The target is a DUF427 domain-containing protein from Herpetosiphon.

Target sequence: MLREISIKAKHDNATLAKGIETQSVFRLEGNWYFDQAAVDMHNLRVTERTYVCPHKGTCFWIDLVTDAGVVADVGWVYTIVKPNYEHIKDKIAFYGGNRHATAEA

Starting antibody Fv: VH: EVQLQQSGAELVRAGSSVKMSCKASGYTSTITYINWVKQRPGQGLEWIGYINTETGNAKYNEKFKGKTTLTVDKSSSTAYMQLRSLTSEDSAVYFCARQESLFPWGVFDYWGQGTTLTVSS VL: DIQMTQTTSSLSASLGDRVTISCRASQDIYNYLNWYQQKPDGTVSLLIYYASKLQSGVPSRFSGSGSGTDYSLTISNLEQEDIATYFCQQGLRHPYTFGGGTKLEIK

Computed backbone of the complex, before any changes:
């Protein structure tokens, strides 16, 4: 059976992303990469802060807006990718498992 | 080239409804949000809401909930804003503006030319 | 709602001057601050995004600065075409909100 993967904001249990594995989300190195249409950007903010991965390419960090303020680096998006990573380009990614601001469900 | 073309000026009677359009052109691999902004004469700018042109999901400034409905026709790349129960306070220029999901969020990088709405008694 | 305040509603300056327009947010907006230019014909265009990033095609005499709650737009070497109203806007929280605008005239 195909699995449904959800990423929840811990502060209010809101769904940030929801997808069906192999259709609109996939796992890479323990983290989840979603099609953009599967992500609710209402409280997510793509930033100008970058990380250059020697293997994957360059990503921009994504912040989460909460009532208490802004939580940095809850997700990321690779907009420049190296060979063999075209499939992650422009996908919105979140950490797998239970993190301080987000939780996989 | 990104371009937002808005429908022409409207003169309507108080109590009626109006629907104006914003046609987007240009191909992109990211999701476009069409935002709507109101400007009354001699006044500042007010954000009305946006619509996700891929999913049709809309978010509204609470002030405009009940007054407005945002829709999109994905096949024609056209976003619509309907205003209902019009009063003189709705007389304004209405802009549509583009926001891309992967550009820094909350940035309106291209604006339509504006649609002038005049509400008469 | 985050209130955006531009205390100067109009401003006159001479060609070649350096002009600074201020914008204050009612709470920290984490550099989610954008500047727009509205020409006299009503045309609106993006100048600066994320507090300090220059939009493609915008002359380098425009610059943005600030952090937290206090932000500024600077125009160096003022030109005739810079006659416009300038609006700041926060993009952090819904509803997005704009400053009241600063009308710039050349004397």

All structures and all changes in binding described here are computed predictions, not measurements.

The first mutant, H:S101P, is predicted to leave binding about the same. In CDR-H3, H:S101 hydrogen bonds to target Q36, while proline makes no lasting contact, so that bond seems dispensable here. The starting design remains the incumbent, the best so far. (H: and L: mark the antibody's heavy and light chains, each numbered sequentially; target residues have no prefix.)

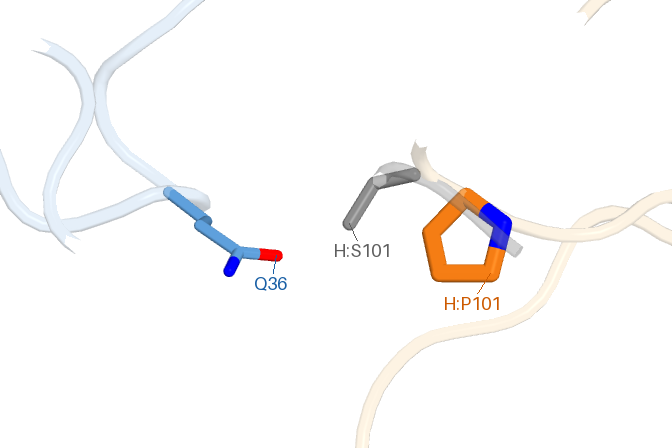
H:S101P beside Q36, with the old side chain in gray, the new one in orange and target residues in blue. The close-ups each come from a single predicted structure, whose polar contacts are dashed; the discussion ignores those that don't recur across predictions.

L:H94Y in CDR-L3 has little effect on predicted binding. The histidine packs against the target loop residue H42 and hydrogen bonds to it. Tyrosine keeps the packing and bonds to the H42 backbone, apparently an even trade, and the incumbent stays.

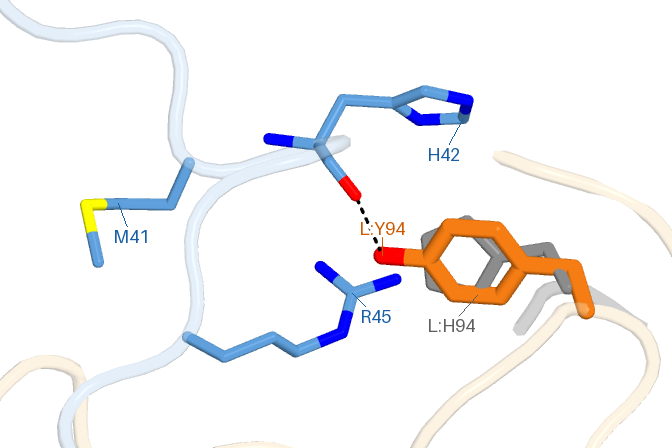
L:H94Y with target M41, H42 and R45.

L:G91S, also in CDR-L3, is predicted to improve binding and becomes the incumbent. Glycine and serine both only graze R45, so the contacts do not explain the gain. Serine has less backbone freedom and may steady the loop.

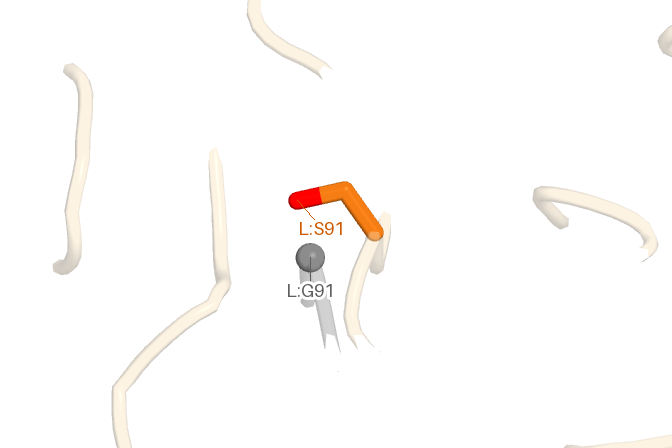
L:G91S, with no target residue near enough to be drawn.

Together, H:Y50Q and H:W105Q are predicted to diminish binding sharply and are dropped. In CDR-H2, position H:50 loses its faint touch on H42. In CDR-H3, tryptophan lies against M41 and R45, whereas glutamine keeps only R45. A new backbone hydrogen bond from L:S91 to R45 does not compensate. Lost aromatic surface is a plausible cause, but the two mutations cannot be judged separately.

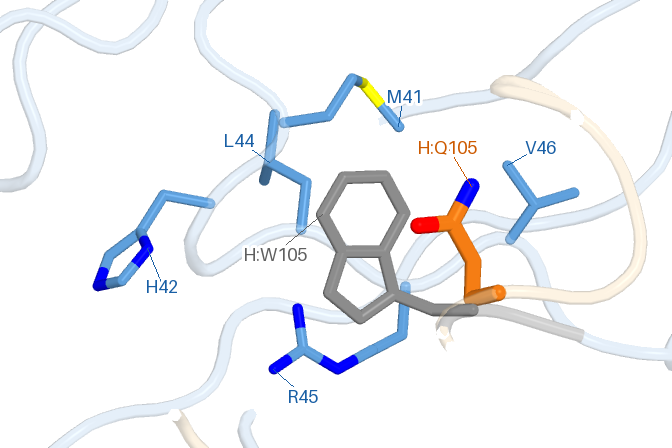
H:W105Q among target M41, H42, L44, R45 and V46.

The L:H94R mutant is predicted to impair binding severely. Arginine still packs against H42 and bonds to its backbone, but H:T55 leaves A37 and H:K59 loses a salt bridge with D40. Tyrosine makes the same local contacts without penalty, which suggests that arginine's charge or flexibility disturbs this patch. The incumbent keeps histidine.

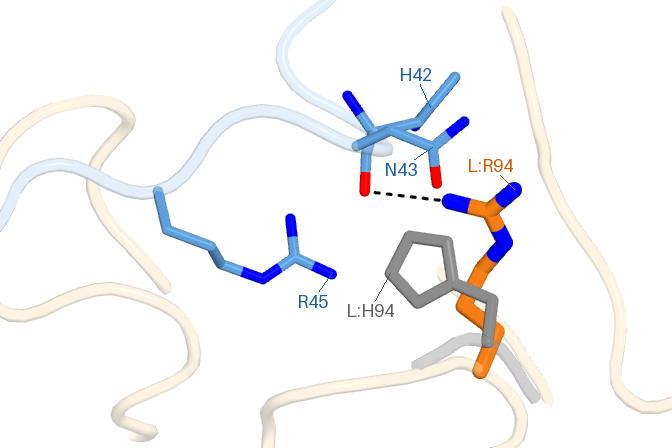
L:H94R with target H42, N43 and R45.

Predicted binding diminishes with L:L92Y in CDR-L3, so leucine stays. Both residues make a backbone hydrogen bond to R45 and rest against V65 on a target strand. Tyrosine also reaches V70, and L:R93 gains a salt bridge with D67. These additions leave the decline unexplained, a reminder that more contacts need not make a better design.

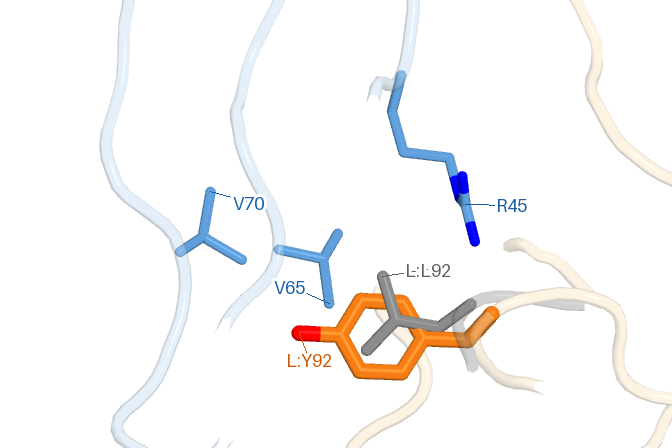
L:L92Y with target R45, V65 and V70.

In CDR-L1, L:Y32H is predicted to impair binding and is not kept. Tyrosine packs against R45 and hydrogen bonds to the V46 backbone; the smaller histidine retains only the packing. L:Y50 gains contact with T47 and L:L92 with V70, but H:T55 leaves A37, and two salt bridges disappear: H:K59 with D40 and L:K53 with E48.

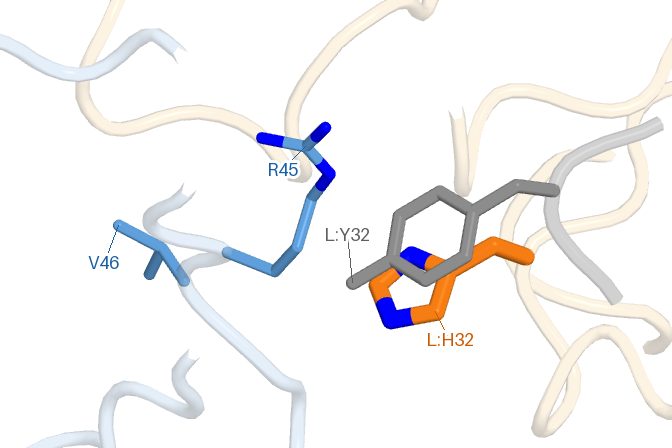
L:Y32H beside target R45 and V46.

L:Y32F leaves predicted binding essentially unchanged, and the incumbent keeps tyrosine. Phenylalanine lacks the hydroxyl for the bond to V46 but packs against both R45 and V46, while H:T55 loses its contact with A37. Set beside the histidine result, this suggests that a six-membered aromatic ring matters more than the hydrogen bond in this design.

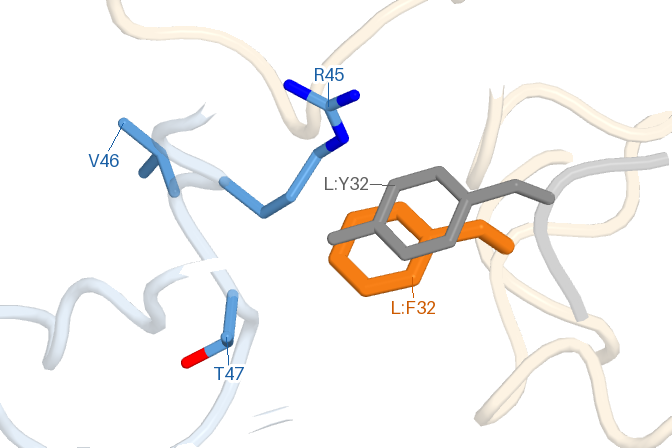
L:Y32F with target R45, V46 and T47.

H:W105Y is predicted to boost binding, and it joins L:G91S in the incumbent. Where tryptophan rests on M41 and R45, tyrosine lies against T47 and E48, makes a backbone-to-backbone hydrogen bond with V46 and bonds to the E48 backbone. H:I31 gains a backbone hydrogen bond to Q36, H:L102 reaches I92 and H:P104 meets E48. The smaller ring may let CDR-H3 settle where it can pair with the target's main chain.

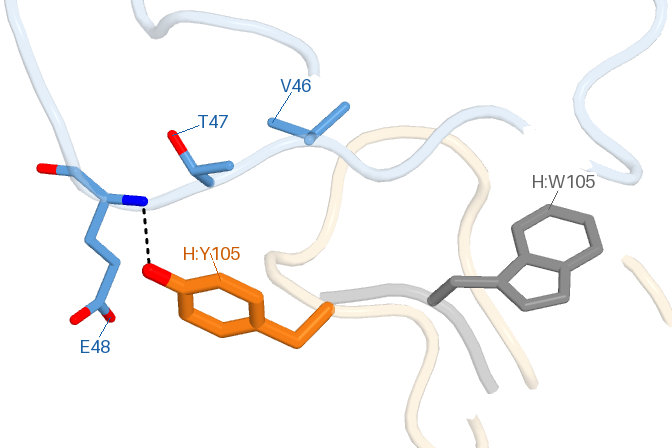
H:W105Y with target V46, T47 and E48, the old binder overlaid on the new pose.

The CDR-H2 mutation H:E54L is predicted to diminish binding and is set aside. Leucine packs against the helical residue A37, which glutamate only brushes, but H:I31 loses A37 and H:L102 loses I92. The new hydrophobic contact seems to come at the expense of existing ones.

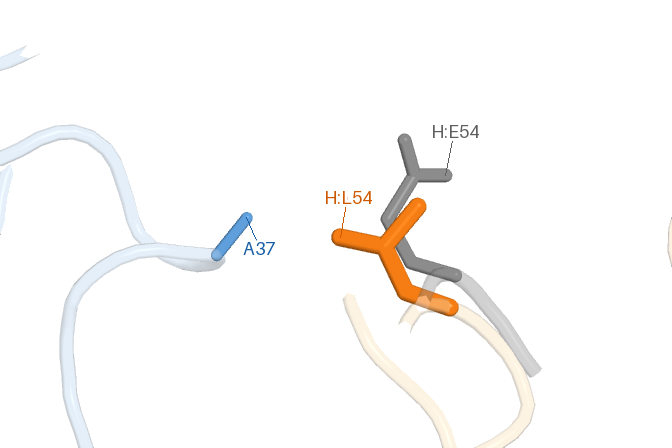
H:E54L beside target A37.

Combining H:I31V with L:H94Y is predicted to improve binding, and both enter the incumbent. In CDR-H1, valine preserves isoleucine's backbone hydrogen bond to Q36 and its packing against Q36 and A37. L:Y94 lies against H42 without histidine's hydrogen bond, while H:Y50 now packs against H42 and bonds to it, and H:E54 settles on A37. L:H94Y alone is neutral in the starting design, but neither mutation is tested alone in this background, so the credit belongs to the pair.

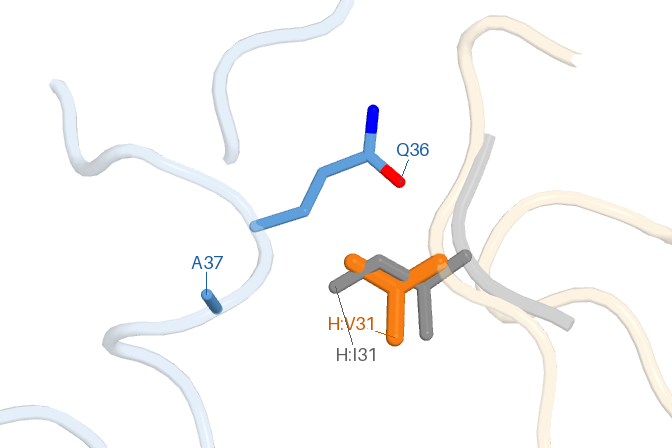
H:I31V with target Q36 and A37.

With H:P104H in CDR-H3, predicted binding is greatly impaired, and the incumbent stands. Proline fits against T47 and E48, whereas histidine loses both and only skims V46. Proline's rigid ring probably supplies a close fit and also shapes the loop next to H:Y105.

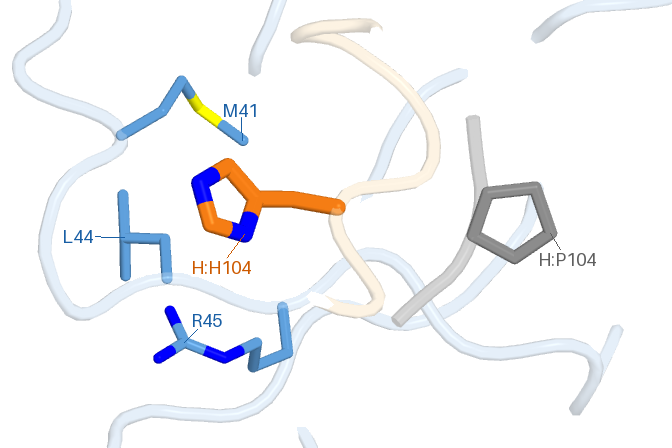
H:P104H with target M41, L44 and R45, the old binder overlaid on the new pose.

L:Y32M is predicted to diminish binding steeply and is discarded. Tyrosine's packing against R45 is lost, methionine finds no stable contact, and the antibody adopts a different pose. A flexible side chain appears to be a poor substitute for a flat ring against this arginine.

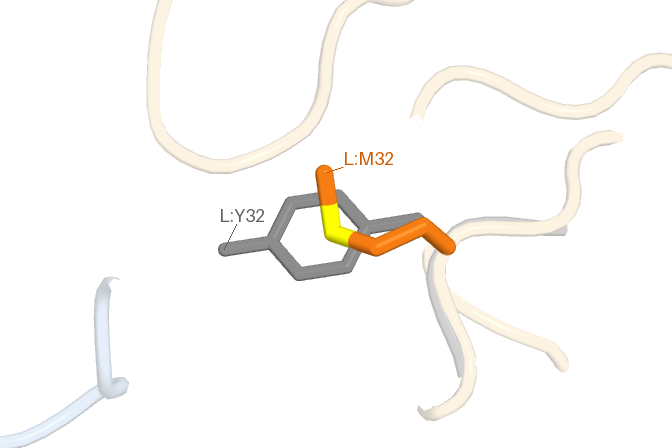
L:Y32M, the old binder overlaid on the new pose, with no target residue near enough to be drawn.

Back in CDR-H3, H:L102F is predicted to impair binding, so leucine is retained. Both side chains contact Q36, V77, D90 and I92, but with phenylalanine H:E54 loses A37 and H:S101 loses its hydrogen bond to Q36. The bulkier ring may nudge nearby residues away from the target helix.

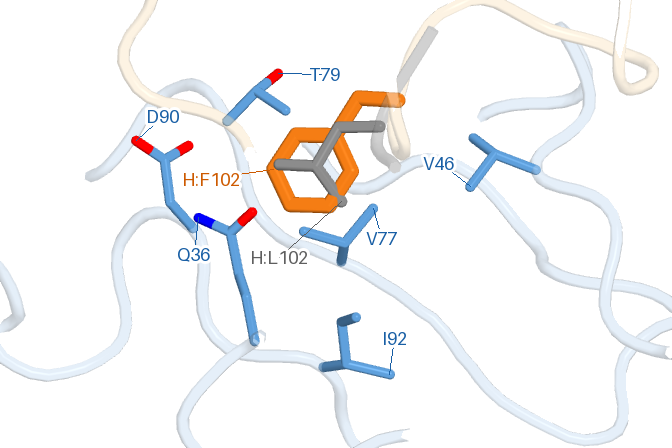
H:L102F among target Q36, V46, V77, T79, D90 and I92.

Tried again on the current incumbent, L:Y32F is predicted to diminish binding sharply and is rejected. Phenylalanine gives up tyrosine's packing against R45 and scarcely reaches V46. The pose shifts: H:F103 meets V46 and L:Y50 meets E48, but H:V31 lets go of Q36 and H:Y33 of M41. The same mutation is neutral before H:W105Y, H:I31V and L:H94Y arrive, so tolerance depends on the background. L:Y32 has no hydrogen bond to the target in this incumbent, which leaves the need for its hydroxyl unexplained.

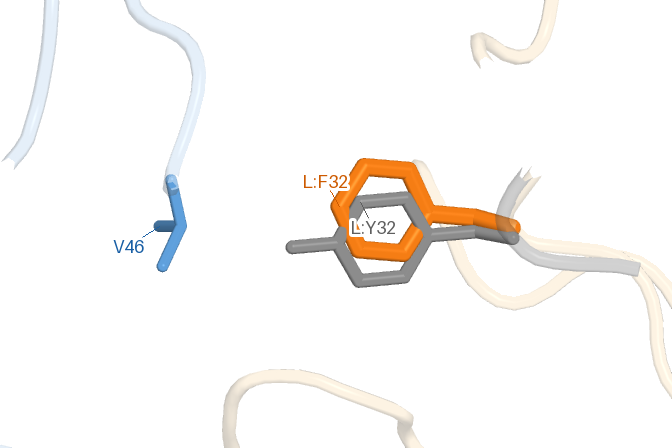
L:Y32F beside target V46, the old binder overlaid on the new pose.

H:Y50F is predicted to impair binding, and tyrosine stays. Phenylalanine preserves the packing against H42 but cannot hydrogen bond to it. Since the side chains differ only by the hydroxyl, losing that bond is the likely cause.

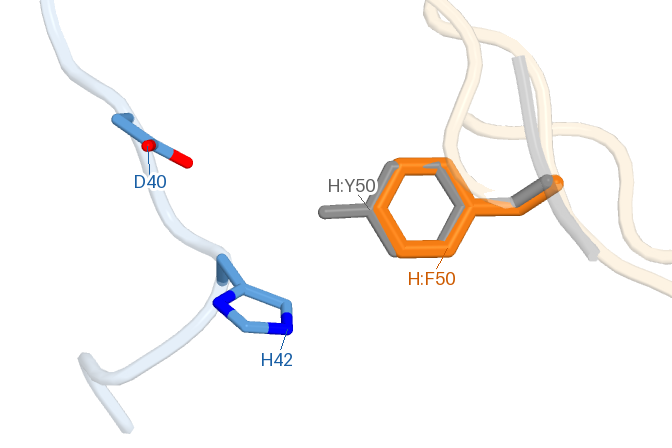
H:Y50F with target D40 and H42.

The best design overall carries H:I31V, H:W105Y, L:G91S and L:H94Y, which together are predicted to boost binding greatly over the start, with a confidently modelled interface.

Final antibody Fv: VH: EVQLQQSGAELVRAGSSVKMSCKASGYTSTVTYINWVKQRPGQGLEWIGYINTETGNAKYNEKFKGKTTLTVDKSSSTAYMQLRSLTSEDSAVYFCARQESLFPYGVFDYWGQGTTLTVSS VL: DIQMTQTTSSLSASLGDRVTISCRASQDIYNYLNWYQQKPDGTVSLLIYYASKLQSGVPSRFSGSGSGTDYSLTISNLEQEDIATYFCQQSLRYPYTFGGGTKLEIK

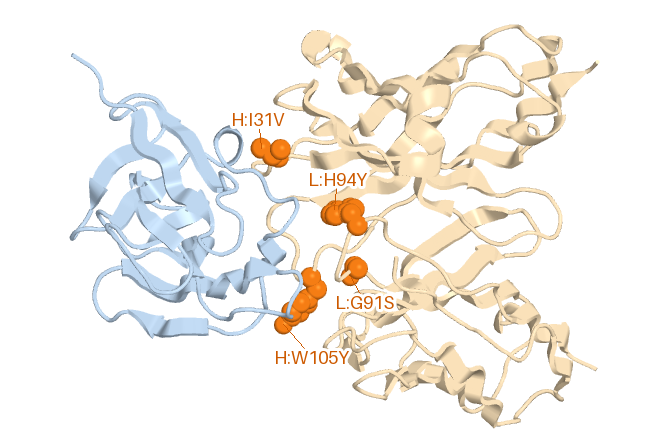
The final complex, with the target in pale blue, the binder in pale orange and side chains that differ from the start as orange spheres.

The predictions favor a binder that grips the target from R45 to E48 with rings and backbone hydrogen bonds. H:P104 and H:Y105 cover T47 and E48, and H:Y105 pairs with the V46 backbone. L:Y32 lies against R45, to which L:S91 and L:L92 make backbone hydrogen bonds, while L:Y49 and L:K53 give E48 a hydrogen bond and a salt bridge.

Around this core, H42 is best met by aromatic residues, L:Y94 and H:Y50, the latter with its hydroxyl intact. Aliphatic side chains of modest size suit the other patches: H:V31 at Q36 and A37, H:L102 among Q36, V77, D90 and I92, and L:L92 at V65.

The models argue against enlarging those leucines to aromatics, placing arginine at L:94 or leucine at H:54, swapping both H:50 and H:105 to glutamine, or giving up H:P104 or L:Y32. They favor preserving the overall fit over adding local contacts, and rechecking a neutral mutation whenever the rest of the interface changes.